# Mutations in a minibinder against a PqqD family chaperone

The starting design is a 64-residue minibinder whose interface comprises two helices, a short strand and the loops between them. Its target is a lasso peptide biosynthesis PqqD family chaperone from Eubacteriales. All structures and binding changes described here are computational predictions, unconfirmed by measurement.

Target sequence: MKEIREITLETTIKQIEDIDTSDIDGEKIMMNLDTGSYFMLNEIATHIWDLTEQPVRIEEVVKYLLGEYEIDEITCKEQVLGLVIELYKHQLITIV

Starting design: SEKAREEAVELFIEDIVKNYREVKEYSKKYFGFYEYKNPLIDYSLISLEDFKEAVRIAKEILNQ

Modelled complex:
Amino acid sequence: MKEIREITLETTIKQIEDIDTSDIDGEKIMMNLDTGSYFMLNEIATHIWDLTEQPVRIEEVVKYLLGEYEIDEITCKEQVLGLVIELYKHQLITIV
Amino acid sequence: SEKAREEAVELFIEDIVKNYREVKEYSKKYFGFYEYKNPLIDYSLISLEDFKEAVRIAKEILNQ
């Protein structure tokens, strides 16, 4: 089973609970003690992360970002899906 | 040990400062998600409290 083929705009996602995070000026840092690494999300990726605090459909995330940023729809969909896939690979979000 | 923990935290702060500057420079173009694995840092010695304090200190350094 290839995880990236199961994530579409219709997929509902939610960030995992109990992840240790902190902020530097609206950009998030997340600690992964299990793998010995940490993550940084830029401002836009941090907005996406915050939207996943409660279950949310990916198409709703895209819709929200198109209203907040000057980004074309095709690019937004591609980059949101790409980010979600990366977050899922790192076990930072789940599919609800 | 406490000395090993302190060294790990100091390296972590330095790593955050360095990598944050790169993220900030790059962030205006793309949705940015970056993973950092510095083999010199023993993350097993870094508590949640250490993590929060390290970020606070890194922020102070970056604002200078």

The binder's strand pairs with a target strand through backbone hydrogen bonds to target Tyr38 and Met40. Nearby, binder Phe31 and Phe33 reach toward the target's helices. The binder's first helix lies across target Tyr38 and Met40, and its second runs beside target Asp20 to Asp25. Below, residues belong to the binder unless assigned to the target.

## Step 1: Ser27Thr

Loop residue Ser27 rests against target Asn42, sharing a backbone-mediated hydrogen bond with it. Ser27Thr is predicted to be affinity-preserving, and the starting design is retained. Threonine only grazes target Glu27, Asn42 and Ile44, which suggests that the original hydrogen bond contributes little.

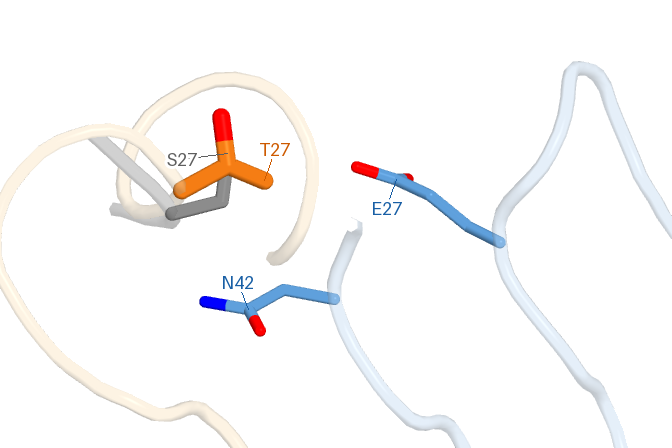
Ser27Thr beside target Glu27 and Asn42, with the old side chain in gray, the new one in orange and target residues in blue. Dashes in these pictures mark polar contacts in a single prediction; some don't hold up in repeat predictions, and the text doesn't count them.

## Step 2: Val23Ser/Glu35Leu

Val23, in the first helix, touches target Met40 and Asn42. Glu35, in the strand, hydrogen-bonds to target Ser37 and contacts target Phe39 and His90. Predicted binding after Val23Ser/Glu35Leu is on par with that of the starting design, so neither mutation is kept. Ser23 has no lasting contact, Leu35 meets only target Phe39, and Tyr30 gains a contact with target Gln79. The lost interactions may be minor, or the changes may offset each other.

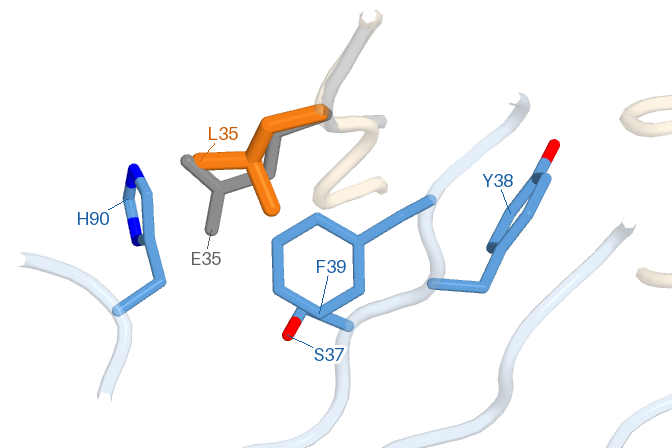
Glu35Leu with target Ser37, Tyr38, Phe39 and His90.

## Step 3: Asp15His/Val55Gln

Asp15, in the first helix, hydrogen-bonds to target Tyr38, while Val55, in the second, sits against target Ser22, Ile24 and Ile29. With Asp15His/Val55Gln, computed binding comes out weaker, and the pair is dropped. His15 still bonds to target Tyr38, but Gln55 loses both isoleucines and Phe33 loses target His90. A polar amide plausibly suits the isoleucine patch less well than valine does, although the two mutations are not tested separately.

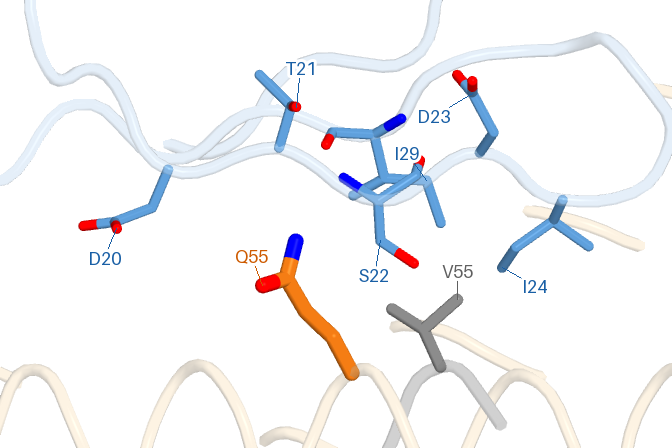
Val55Gln with target Asp20 through Ile24, and Ile29.

## Step 4: Tyr36Phe

Strand residue Tyr36 pairs with the backbone of target Tyr38 and lies against target Tyr38 and Met40. Tyr36Phe, which removes only a hydroxyl, is predicted to be strongly affinity-enhancing and gives the new best design so far. Phe36 keeps the same contacts, while Tyr20 gains a hydrogen bond to target Glu27 and Tyr30 reaches target Gln79. The local contacts do not explain so large a gain, but a wholly nonpolar ring may be easier to bury here.

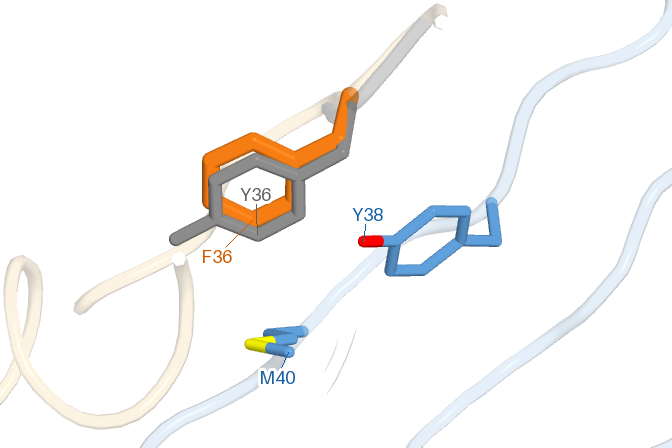
Tyr36Phe with target Tyr38 and Met40.

## Step 5: Phe36Leu

Phe36Leu replaces the ring lying on target Tyr38 and Met40 with a branched aliphatic group. Modelled binding is worse than that of the best design so far, and Phe36 stays. Leucine retains the backbone pairing and both neighbors. Among shifts elsewhere, Lys24 loses a salt bridge to target Glu27 and Ile46 parts from target Met31. A broad, flat ring probably fills this site better and supports the surrounding interface.

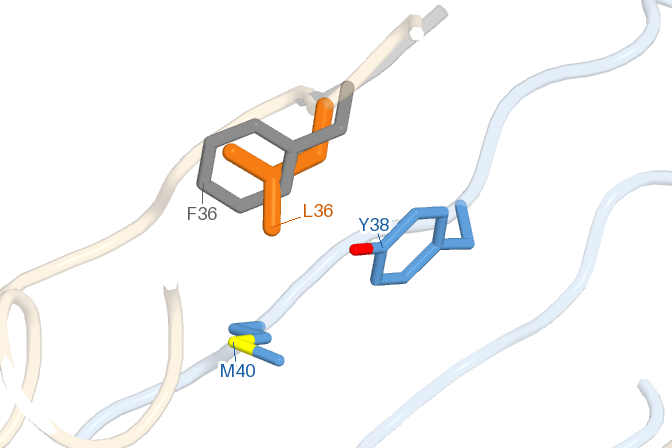
Phe36Leu with target Tyr38 and Met40.

## Step 6: Gly32Leu

Gly32, in the loop just before the strand, hydrogen-bonds through its backbone to target Asn42. With Gly32Leu, predicted binding is far weaker than for the best design so far, and glycine is retained. Leu32 preserves the bonding and also leans on target Asn42, so the contacts do not account for the drop. The loop may need a backbone conformation, or a close approach, that glycine allows and leucine strains.

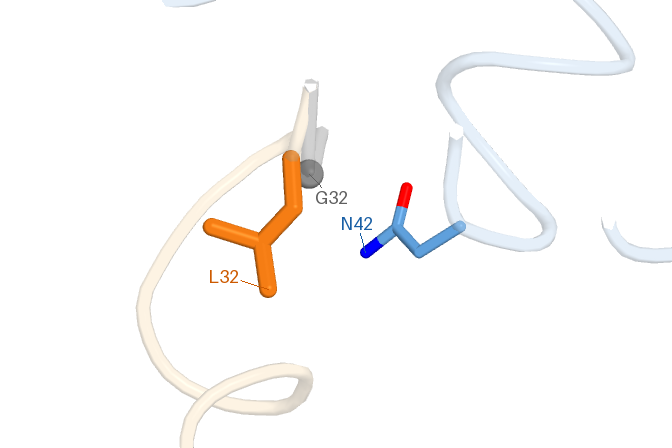
Gly32Leu with target Asn42.

## Step 7: Lys24Glu/Lys37Glu

Lys24, in the first helix, forms a salt bridge with target Glu27, and loop residue Lys37 touches target Ser37. Lys24Glu/Lys37Glu is predicted to lower affinity sharply and is discarded. Glu37 still touches target Ser37, whereas Glu24 has no stable partner. Losing the bridge and adding negative charge near an acidic surface are likely costs, though neither mutation can be singled out.

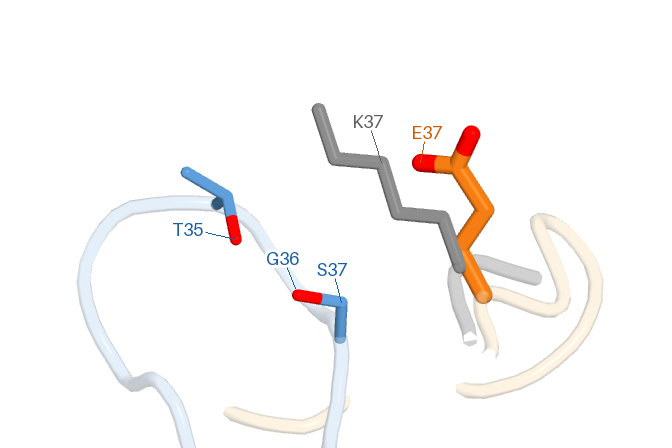
Lys37Glu with target Thr35, Gly36 and Ser37.

## Step 8: Tyr34Arg

Strand residue Tyr34 meets the target through backbone pairing with its Met40. Computed binding after Tyr34Arg is worse than that of the best design so far, so tyrosine remains. Arg34 pairs in the same way and Asn19 gains contact with target Met40, leaving the loss unexplained. Tyrosine favors strands and may help hold this one in shape.

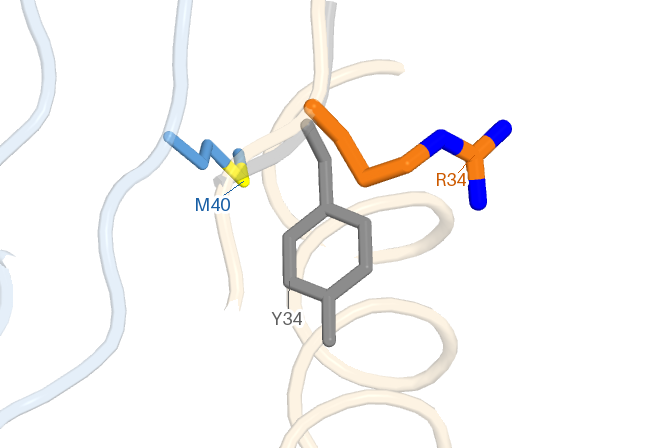
Tyr34Arg with target Met40.

## Step 9: Lys59Glu

Lys59, in the second helix, lies against target Ile24 and forms a salt bridge with target Asp25. With Lys59Glu, predicted binding comes out stronger, and the mutation is carried forward alongside Tyr36Phe. Glu59 still touches target Ile24 and hydrogen-bonds to the backbone of target Asp25, despite the nearby like charge. Phe51 also gains target Met30. These contacts may outweigh the repulsion, and a surface salt bridge is often worth little because water competes for both partners.

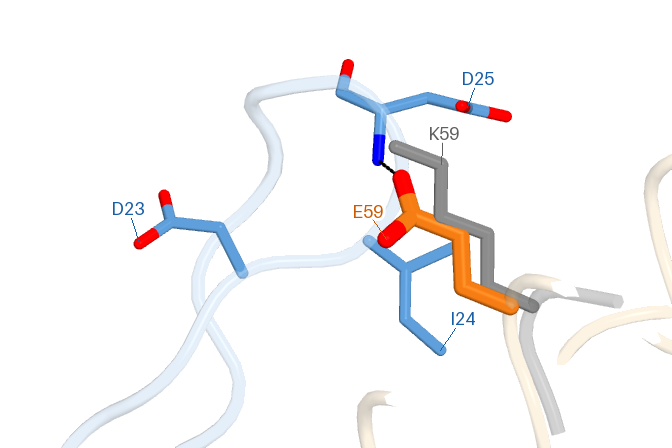
Lys59Glu with target Asp23, Ile24 and Asp25.

## Step 10: Lys37Arg

Lys37Arg keeps the positive charge at the loop position touching target Ser37. The variant is predicted to preserve affinity and is not adopted. Arg37 adds a hydrogen bond to the backbone of target Thr35, but Ile46 loses target Met31 and Phe51 loses target Met30. The gain and losses may cancel.

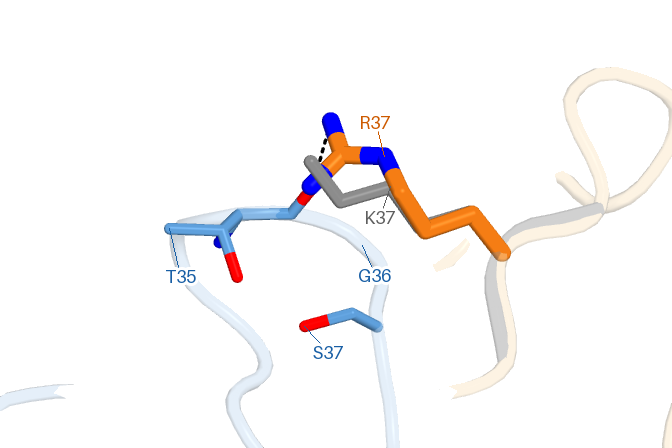
Lys37Arg with target Thr35, Gly36 and Ser37.

## Step 11: Val23Gly/Glu59Ala

In the best design so far, Val23 has no persistent target contact, while Glu59 engages target Ile24 and the backbone of target Asp25. Modelled binding after Val23Gly/Glu59Ala is far worse, and both mutations are set aside. Gly23 makes no lasting contact either, and Ala59 keeps target Ile24 but loses the hydrogen bond. That loss could matter, as could glycine's tendency to destabilize helices; this step cannot distinguish them.

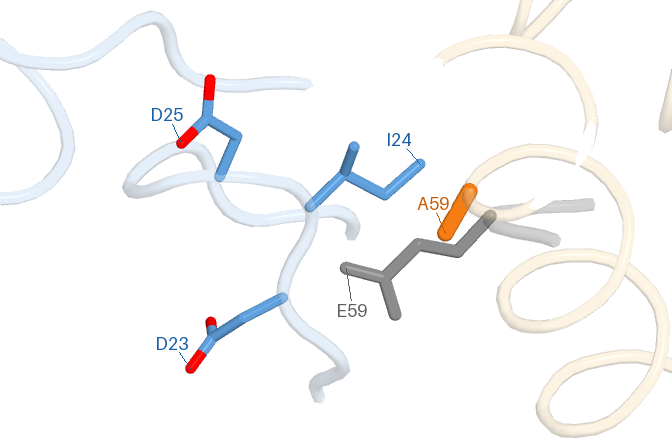
Glu59Ala with target Asp23, Ile24 and Asp25.

## Step 12: Tyr30Pro/Leu48Pro

Loop residue Tyr30 makes a backbone hydrogen bond to target Asn42 and touches target Ile71, Thr75 and Gln79. Leu48, in the second helix, contacts target Asp20. With Tyr30Pro/Leu48Pro, computed binding is stronger, and both prolines join the best design so far. Pro30 keeps only target Asn42 and Gln79, and Pro48 stays against target Asp20. No new contact explains the gain, but either proline might restrict the backbone to a shape suited to binding.

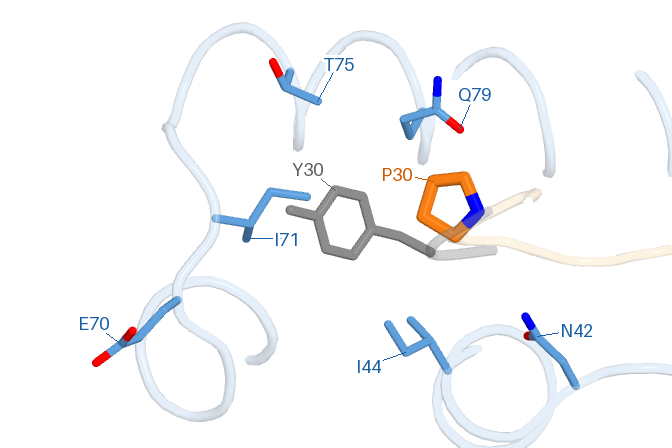
Tyr30Pro with target Asn42, Ile44, Glu70, Ile71, Thr75 and Gln79.

## Step 13: Asn19Arg

Asn19, in the first helix, hydrogen-bonds to target Tyr38. Asn19Arg is predicted to leave affinity about the same, and asparagine is kept. Arg19 rests on target Met40 instead, and Glu35 gains contact with target His90, apparently an even trade for the hydrogen bond.

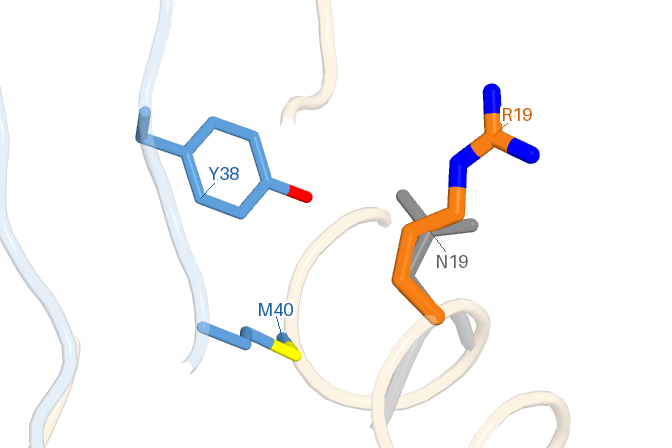
Asn19Arg with target Tyr38 and Met40.

## Step 14: Phe36Asp

Phe36Asp places a short, charged side chain where the ring meets target Tyr38 and Met40. Predicted binding is far worse than that of the best design so far, and the mutation is rejected. Asp36 retains its contacts with target Tyr38 but loses target Met40, which Ile16 and Asn19 now touch. Glu35 also lets go of target Ser37. A carboxylate is probably costly to strip of water against this largely nonpolar surface.

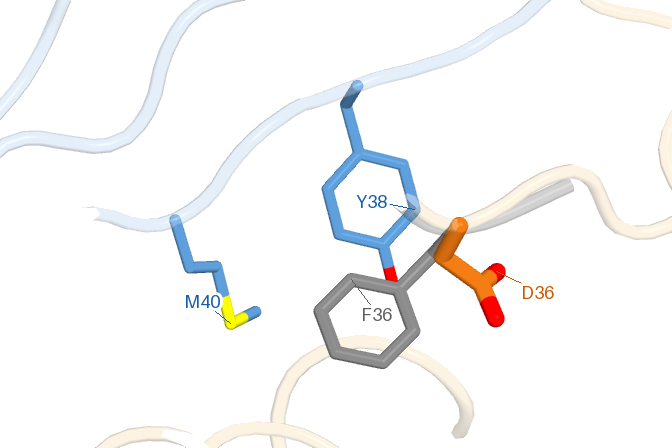
Phe36Asp with target Tyr38 and Met40.

## Step 15: Phe33Tyr

Strand residue Phe33 occupies a pocket formed by target Phe39, Leu41, Leu83, Glu86, Leu87, His90 and Leu92. With Phe33Tyr, modelled binding comes out weaker, so phenylalanine stays. Tyr33 hydrogen-bonds to target Glu86 but otherwise touches only target Leu83. The hydroxyl seems to keep the ring from seating in the mostly hydrophobic pocket, a loss the new bond does not repay.

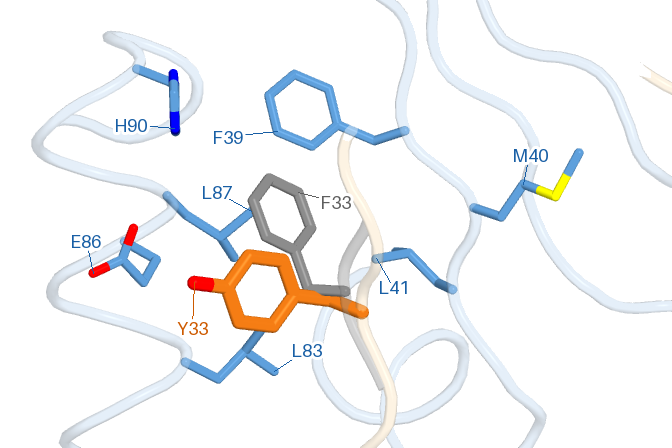
Phe33Tyr with target Phe39, Met40, Leu41, Leu83, Glu86, Leu87 and His90.

## Step 16: Phe36Val

Phe36Val exchanges the ring on target Tyr38 and Met40 for a small, strand-favoring side chain. The variant is predicted to be affinity-lowering and is not kept. Val36 still pairs with and touches target Tyr38 but no longer reaches target Met40, and Lys37 loses target Ser37. Together with the leucine result, this suggests that the site needs size and shape as well as hydrophobicity.

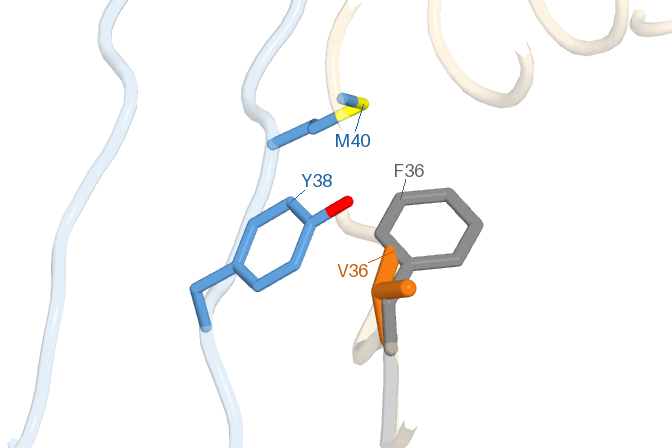
Phe36Val with target Tyr38 and Met40.

## Tyr30Pro/Tyr36Phe/Leu48Pro/Lys59Glu

The best design overall carries these four mutations. It is predicted to bind far better than the starting design, with a confidently modelled interface.

Final design: SEKAREEAVELFIEDIVKNYREVKEYSKKPFGFYEFKNPLIDYSLISPEDFKEAVRIAEEILNQ

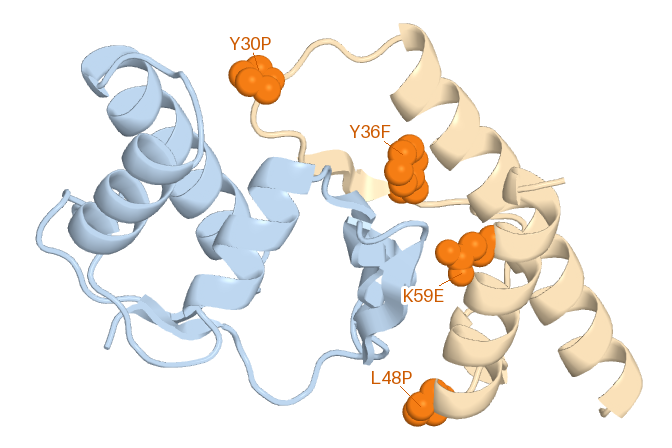
The final complex, with the target in pale blue, the binder in pale orange and side chains that differ from the start as orange spheres.

The predictions favor a binder that pairs a strand with target Tyr38 and Met40 and anchors it with nonpolar rings. Phe33 fills the pocket around target Leu83 and Leu87, and Phe36 covers target Tyr38 and Met40. In the model, Phe31 adds hydrophobic contact around target Ile44 and Val80, and Phe51 around target Ile29 and Met31, though neither is varied.

Around this core, the predictions favor glycine at binder position 32, tyrosine over arginine at 34, and a glutamate at 59 that can accept a hydrogen bond from the target's backbone. Support for nonpolar Val55, positively charged Lys24 and the prolines at 30 and 48 comes only from paired mutations. Positions 19, 27 and 37 tolerate the single substitutions tried, with no predicted benefit.

The predictions disfavor a hydroxyl on ring 33 or 36, a smaller or acidic residue at 36, and bulk at 32. With less certainty about the individual mutations, they also argue against a polar residue at 55, glycine at 23, alanine at 59, and acidic residues at 24 and 37 together.